Interviewer: Which residue stands out at this site on the target, a bacterial VRR-NUC domain-containing protein?

Designer: An arginine on a helix, beside a strand rich in valine and alanine. All structures and binding effects here are predicted by computation, not measured.

Interviewer: The target sequence is: MNGSSEKAIVGKILRFLNALPGCVARKRWGGGMGVAGDPDITGCLCGHHLEFEVKRPGEQPTVLQAKRLEEWRQAGAVVAVVTSVEEVRSILASEGLLEADGAETS

The starting nanobody, numbered sequentially rather than by an antibody scheme, is: QVQLQESGGGLVQAGGSLRLSCAVSGISVSRYTMYWYRQAPGKQRELVAIIQINGYTIYADSAKGRFTISRDNTKNTVYLQMDNLKPEDTAVYYCNAGRRLLSYWGQGTQVTVSS

A model of the two together, with the target as the first chain:
Amino acid sequence: MNGSSEKAIVGKILRFLNALPGCVARKRWGGGMGVAGDPDITGCLCGHHLEFEVKRPGEQPTVLQAKRLEEWRQAGAVVAVVTSVEEVRSILASEGLLEADGAETS
Amino acid sequence: QVQLQESGGGLVQAGGSLRLSCAVSGISVSRYTMYWYRQAPGKQRELVAIIQINGYTIYADSAKGRFTISRDNTKNTVYLQMDNLKPEDTAVYYCNAGRRLLSYWGQGTQVTVSS
Repeated sequence: MNGSSEKAIVGKILRFLNALPGCVARKRWGGGMGVAGDPDITGCLCGHHLEFEVKRPGEQPTVLQAKRLEEWRQAGAVVAVVTSVEEVRSILASEGLLEADGAETS
Repeated sequence: QVQLQESGGGLVQAGGSLRLSCAVSGISVSRYTMYWYRQAPGKQRELVAIIQINGYTIYADSAKGRFTISRDNTKNTVYLQMDNLKPEDTAVYYCNAGRRLLSYWGQGTQVTVSS
């Protein structure tokens, strides 16, 4: 069994994000007092708001989860559905938020 | 000046297929999340499909299994293949590009599905 549960993927992404200079990221609690469908990970990287929905490869978010991501994007966040650290890295690079890529785009 | 132009709509009988195209200029589709939305008369606009910059696709429940979003970065064009069309799919279909606060919309293309 490969063991890459959604929970395990979330943990790997949080470790990656919190290791980045200028980044704080937290797992969002999704219990009864939370907002239904909100993304799994919320954070800030050097003043830029991050919101990620985490899925195992091949799984899709619910319609509500997709709606929540779009709400956060329209408020200015970097948003995505991601299945790995590599996907998170790629998205941050495309936004110019990783040190090397950020220097090139700004 | 960013432009998104939808095409490929029209009248089709139930059970039929259409392929919508969204030709984009002024931005690269490879650097934006691309969306298809639709709006029927008297109803709110609703999401149909998303393709993220990493290629991940997301579908509304009404579209799953029947619609496929795709992107051709070489042609800077996004597609929506719509199969097994139903009268309930009748709407104006809009292409949208989004990146953080940036949002660009096409003018829409009418799809009409007759029974």

That arginine is the target's Arg73. What happens in the mutant with Tyr56Leu in the binder's CDR2 and Arg100Tyr in CDR3?

Designer: Predicted affinity is much lower than for the starting design, our reference. Tyr56 normally lies against the target's Pro61, Val81 and Thr83 and hydrogen-bonds to the Glu59 backbone. Arg100 hydrogen-bonds to His48 and forms a salt bridge with Glu95. The mutant loses a hydroxyl at 56 and a charge at 100, and has no reliable pose to show which matters.

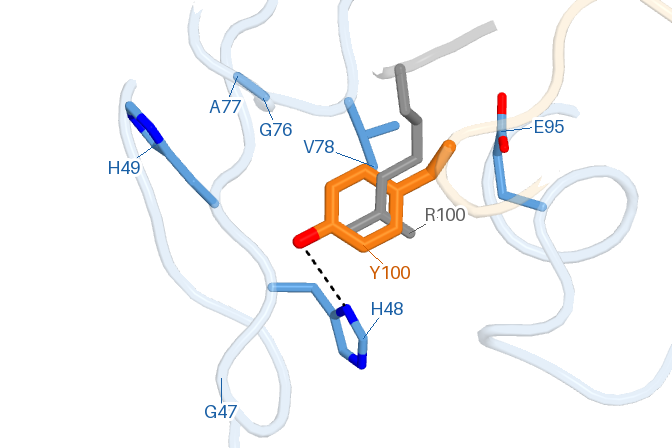
Arg100Tyr near the target's His48, Val78 and Glu95, with the old side chain gray, the new one orange and target residues blue. The close-ups each come from a single predicted structure, whose polar contacts are dashed; a bond that most other predictions lack is treated as absent in the text.

Interviewer: What about Asn96Glu with Gly98Tyr, both in CDR3?

Designer: They give lower predicted affinity. Both original residues only graze the target's Arg73. Glutamate could in principle pair with it, but no dependable binding arrangement emerges, so the cause stays open.

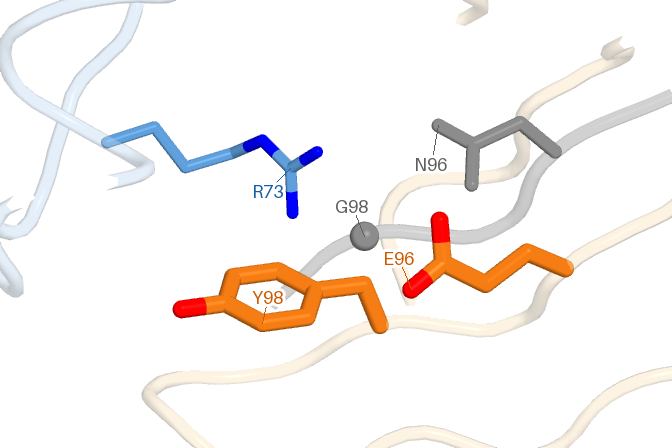
Asn96Glu and Gly98Tyr beside the target's Arg73.

Interviewer: And Arg99His with Arg100Asn, further along that loop?

Designer: Predicted affinity is lower, and the docking is uncertain. In the reference, both arginines form salt bridges with the target's Glu95. Asparagine is neutral and histidine mostly so, which may cost that attraction.

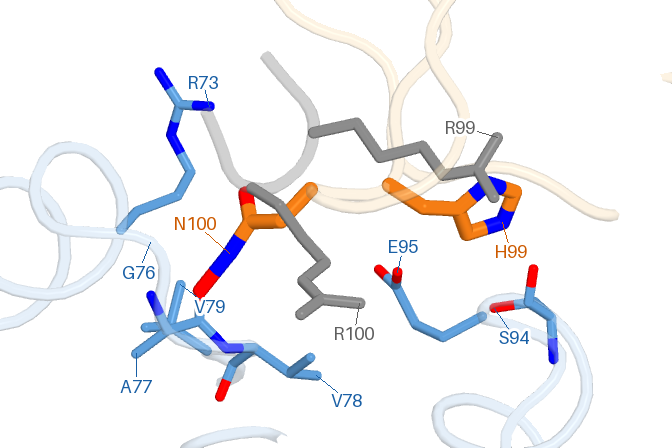
Arg99His and Arg100Asn near the target's Arg73, Val78 and Glu95.

Interviewer: How does Ile58Leu in CDR2 fare with Arg100Leu?

Designer: The pair has lower predicted affinity. Ile58 rests on the target's Pro61, and leucine keeps its hydrophobic character. At 100, leucine cannot reproduce arginine's polar bonds to His48 and Glu95. That is a plausible cost, though the mutant's placement is unreliable.

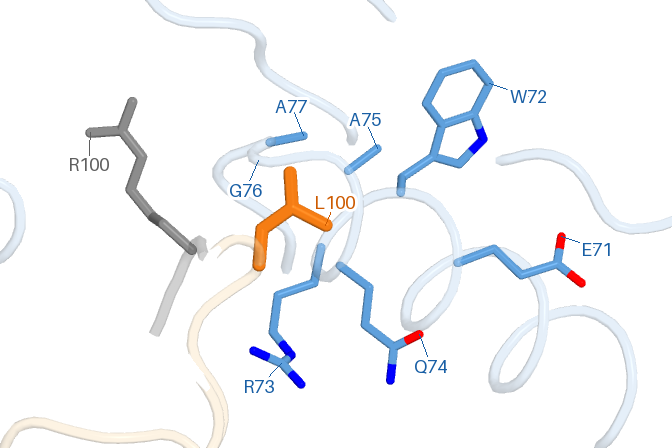
Arg100Leu, overlaid on the earlier design's pose, near the target's Arg73, Gln74 and Gly76.

Interviewer: Suppose CDR2 takes Asn54Tyr and Tyr56Phe.

Designer: Then predicted affinity is lower. Asn54 sits just within reach of the target's Val81, Glu87 and Ile91, where a ring might be crowded. Phe56 lacks the hydroxyl for bonding to the Glu59 backbone. Without a trustworthy pose, both explanations are guesses.

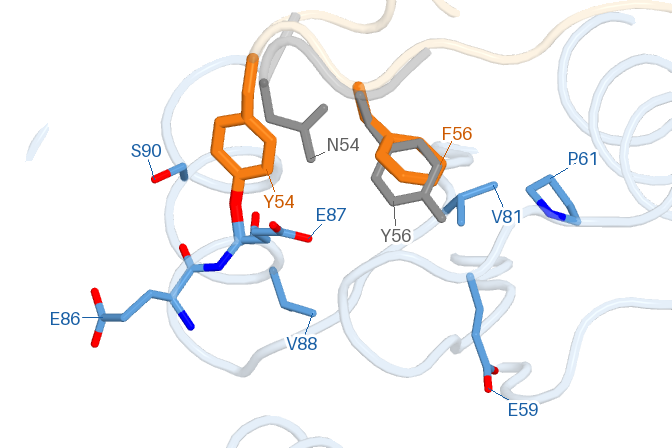
Asn54Tyr and Tyr56Phe near the target's Glu59, Pro61, Val81 and Glu87.

Interviewer: What does Gly98Leu do alone?

Designer: It makes predicted affinity much lower. Gly98 scarcely meets the target's Arg73, and the mutant finds no convincing placement. This version of CDR3 may need glycine's flexibility or lack room for leucine's shape.

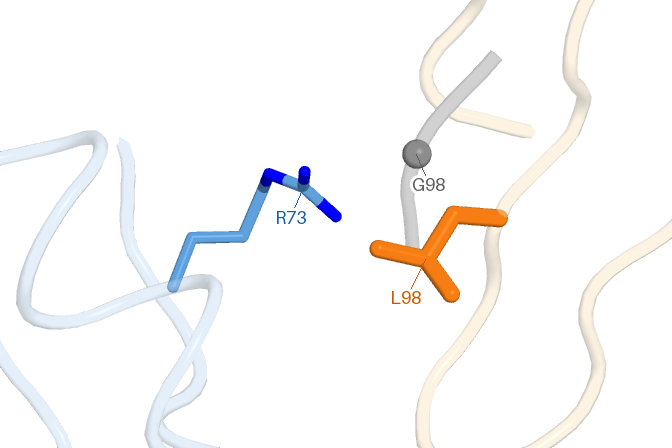
Gly98Leu beside the target's Arg73.

Interviewer: And Ile58Leu together with Arg99Ser?

Designer: Predicted affinity is higher, so this becomes the reference. The binder shifts: Leu58 meets the target's Ala66 instead of Pro61, and Ser99 hydrogen-bonds to Glu95 in place of the salt bridge. Binder Ile53, Asn54 and Tyr56 gain packing against Ser90, Glu87 and Glu59 respectively, while Tyr35 loses its hydrogen bonds to Glu70 and Arg73. CDR2 seems better seated, but neither change can take sole credit.

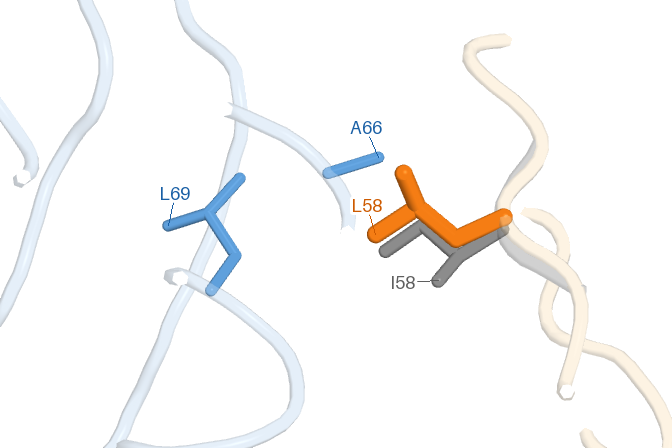
Ile58Leu near the target's Ala66 and Leu69, with the earlier binder overlaid on the mutant's pose.

Interviewer: From there, what about Tyr56Ile with Ser99Arg?

Designer: The result is lower predicted affinity. The pose moves again, and Ile56 touches only the target's Val81, where tyrosine also covered Glu59, Gln60, Pro61 and Thr83. Arg99 lies against Ser94 and Glu95 and bonds to the Ser94 backbone, without regaining its salt bridge. Either change could be responsible.

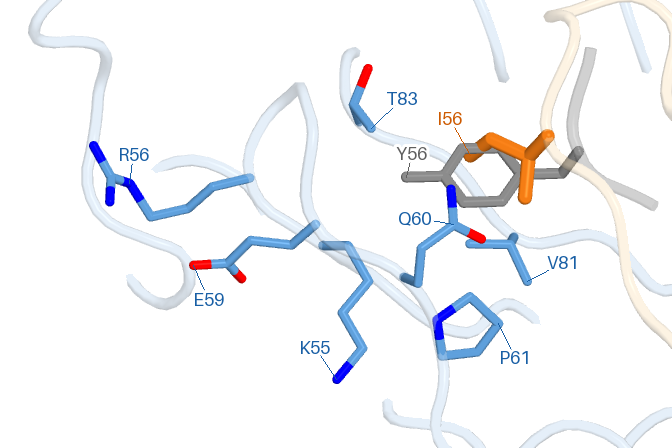
Tyr56Ile near the target's Glu59, Pro61, Val81 and Thr83.

Interviewer: What comes of Thr33Phe in CDR1?

Designer: Higher predicted affinity, and a new reference. Threonine makes no lasting contact, whereas phenylalanine reaches the target's Ala80 on the strand and Ile91 on a helix. The ring probably covers hydrophobic surface that was going unused. Binder Arg100 also gains contact with Leu97 and loses a hydrogen bond to the Gly76 backbone.

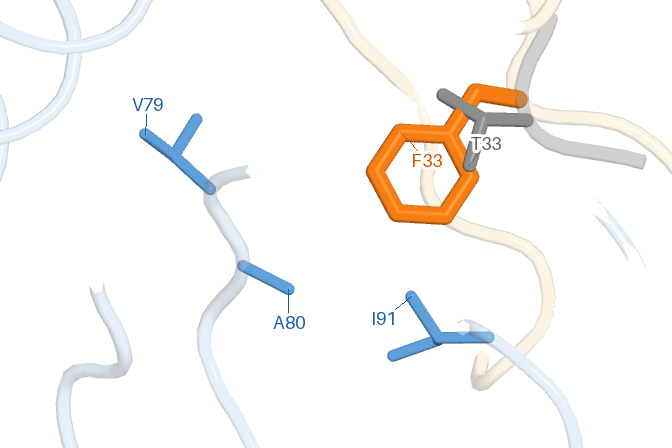
Thr33Phe near the target's Val79, Ala80 and Ile91.

Interviewer: How does Arg100Lys compare?

Designer: Predicted affinity is about the same, so arginine stays. Lysine gives up the target's His48 and Leu97, but lies against Val78 and bonds to the Gly76 backbone. The binder's backbone bond to Glu95 survives. A long, positive side chain may matter more here than its exact partners.

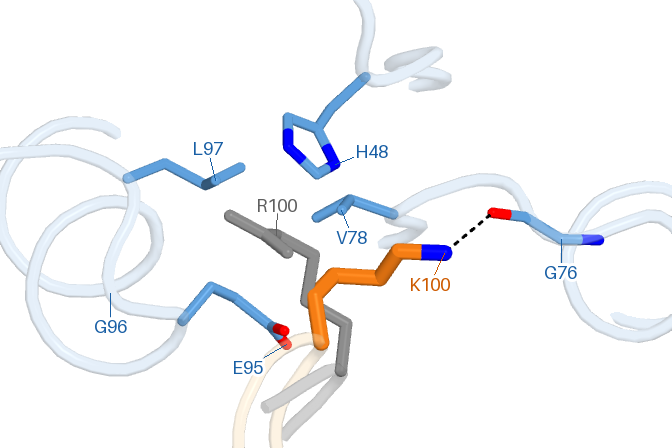
Arg100Lys near the target's His48, Gly76, Val78 and Glu95.

Interviewer: And Tyr35Lys, at the end of CDR1, with Gln52Phe in CDR2?

Designer: Predicted affinity is much lower, with no credible pose. Tyr35 leans on the target's Arg73, which could repel a lysine. Gln52 fits against Ala80 and Val81 and hydrogen-bonds to the Val81 backbone, something a phenylalanine side chain cannot do. Either loss might be enough.

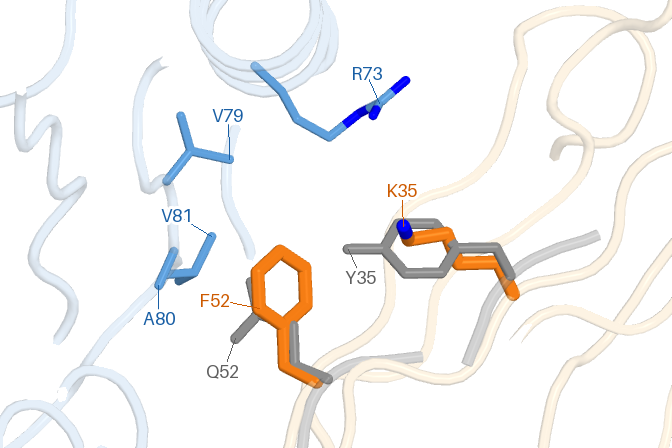
Tyr35Lys and Gln52Phe near the target's Arg73, Ala80 and Val81.

Interviewer: What if Tyr56Ile comes with Tyr32Phe in CDR1?

Designer: Predicted affinity is higher, and both changes enter the reference. Residue 32 has no stable target contact before or after, and Ile56 again keeps only Val81. Binder Leu58 picks up Pro61 and framework Asp61 reaches Val63, while Ser99 loses packing against Glu95. These contacts don't clearly explain the gain, but they show that tyrosine's broad reach at 56 is dispensable here.

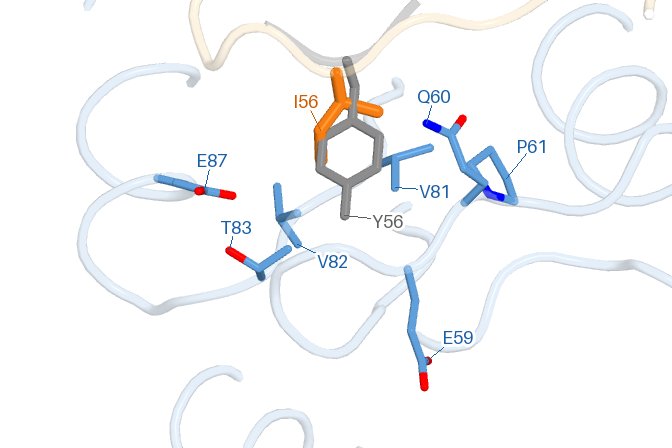
Tyr56Ile near the target's Pro61, Val81, Thr83 and Glu87.

Interviewer: Back in CDR3, what about Asn96Ser with Gly98Ile?

Designer: This mutant has higher predicted affinity and becomes the reference. Residue 96 stays off the target, but Ile98 now presses against Arg73, whose long side chain offers a partly nonpolar surface. Framework Tyr37 gains a hydrogen bond to the target's Glu70, and Ile56 reaches Pro61. The contrast with Gly98Leu could reflect isoleucine's branching, the accompanying serine or the changes adopted since.

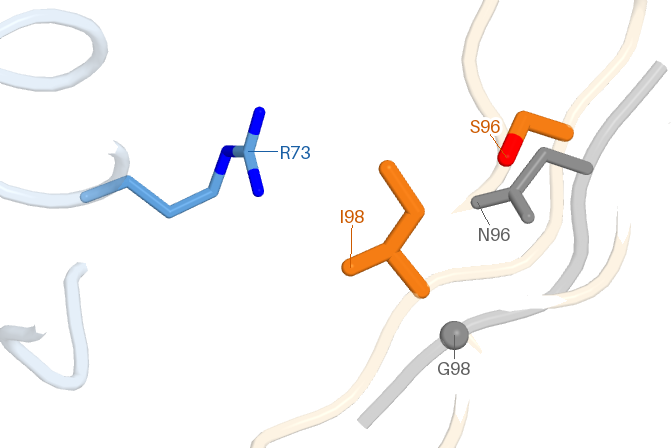
Asn96Ser and Gly98Ile beside the target's Arg73.

Interviewer: What happens with Leu58Phe in CDR2?

Designer: Predicted affinity is much lower. Phenylalanine keeps leucine's contacts with the target's Pro61, Ala66 and Val81 and adds Leu69, but binder Ile56 loses Pro61. The ring may be too bulky for this spot, so touching more residues need not mean fitting better.

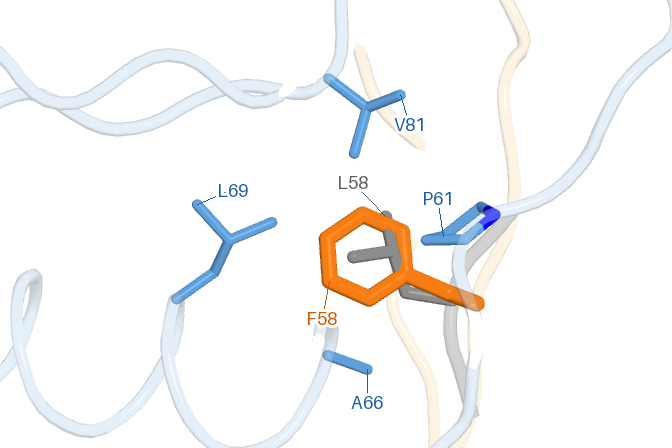
Leu58Phe among the target's Pro61, Ala66, Leu69 and Val81.

Interviewer: And Arg31Gln in CDR1?

Designer: It leaves predicted affinity essentially unchanged and isn't carried forward. Both side chains merely brush the target's Ser94, so the charge seems to contribute little. Binder Tyr37 gains packing against Glu70, with no evident benefit.

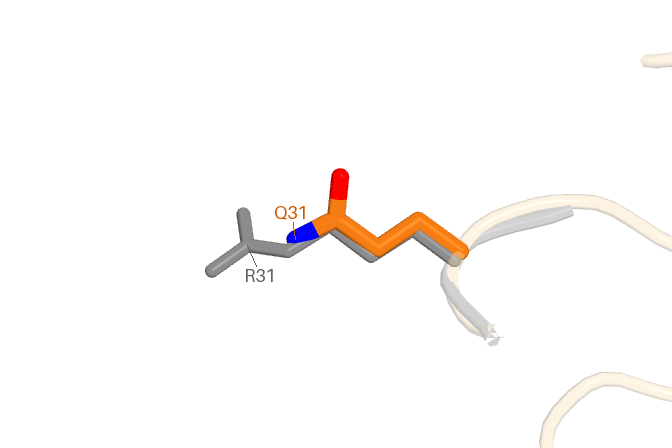
Arg31Gln, with no target residue close enough to draw.

Interviewer: What about Arg31Glu with Tyr59Phe in CDR2?

Designer: Predicted affinity is similar, and the reference stands. Residue 31 still just skims the target's Ser94, as 59 does Val63 and Ala66. Binder Tyr37 gains packing on Glu70 while Ile56 loses Pro61. Tolerating a reversed charge and a missing hydroxyl fits their places at the rim.

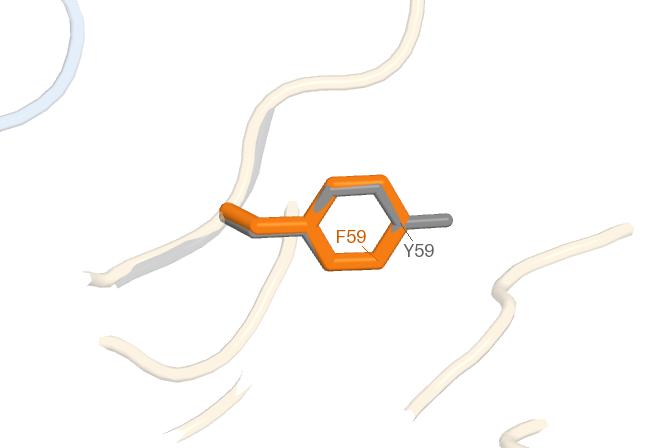
Tyr59Phe, with no target residue close enough to draw.

Interviewer: And Tyr35Trp with Tyr59Phe?

Designer: That pairing has much lower predicted affinity. Trp35 lies on the target's Arg73 as tyrosine does, and Phe59 remains marginal, so the contacts don't explain it. Since Tyr59Phe is tolerated alongside Arg31Glu, suspicion falls on tryptophan's larger ring.

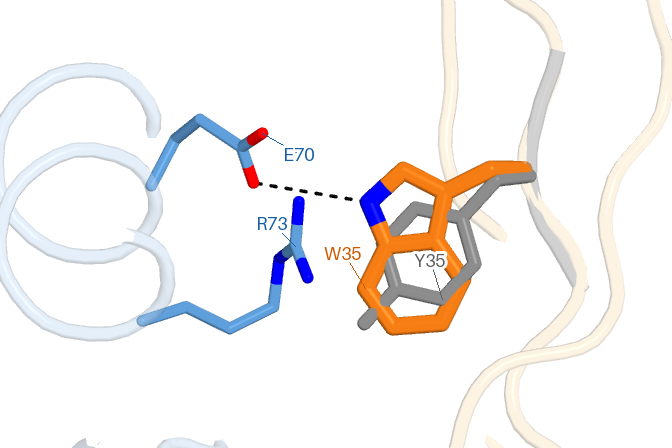
Tyr35Trp near the target's Glu70 and Arg73.

Interviewer: Which design comes out best overall?

Designer: The one carrying Tyr32Phe, Thr33Phe, Tyr56Ile, Ile58Leu, Asn96Ser, Gly98Ile and Arg99Ser. Its predicted affinity is much higher than the starting design's, and its interface is modelled with confidence.

Its sequence is: QVQLQESGGGLVQAGGSLRLSCAVSGISVSRFFMYWYRQAPGKQRELVAIIQINGITLYADSAKGRFTISRDNTKNTVYLQMDNLKPEDTAVYYCSAISRLLSYWGQGTQVTVSS

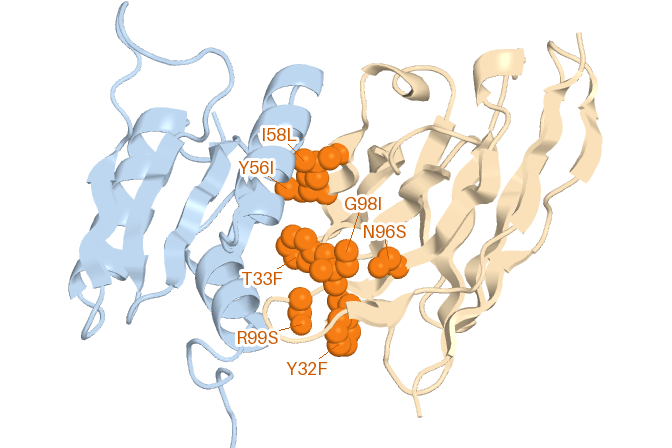
The final complex, with the target pale blue, the binder pale orange and side chains that differ from the start as orange spheres.

Interviewer: So what does this target want from a binder?

Designer: The predictions favor hydrophobic side chains of the right size. Phe33 covers the target's Ala80 and Ile91 and is the only gain traced to a single change. Ile53 also meets Ile91, while Ile56 and Leu58 cover Pro61 and Val81. Around Arg73, they favor Tyr35 and Ile98, with Tyr37 hydrogen-bonding to both Arg73 and Glu70.

Polar residues complete the fit. Gln52 and Asn54 bond to the Val81 backbone, and Asn54 also to Glu87. Position 100 suits arginine or lysine near Glu95, while 99 can do without a charge, and 31 and 59 appear tolerant.

The predictions argue against phenylalanine at 58 and, in the starting background, leucine at 98. More tentatively, because those changes come in pairs, they discourage lysine or tryptophan at 35, rings at 52 or 54, and an uncharged residue at 100.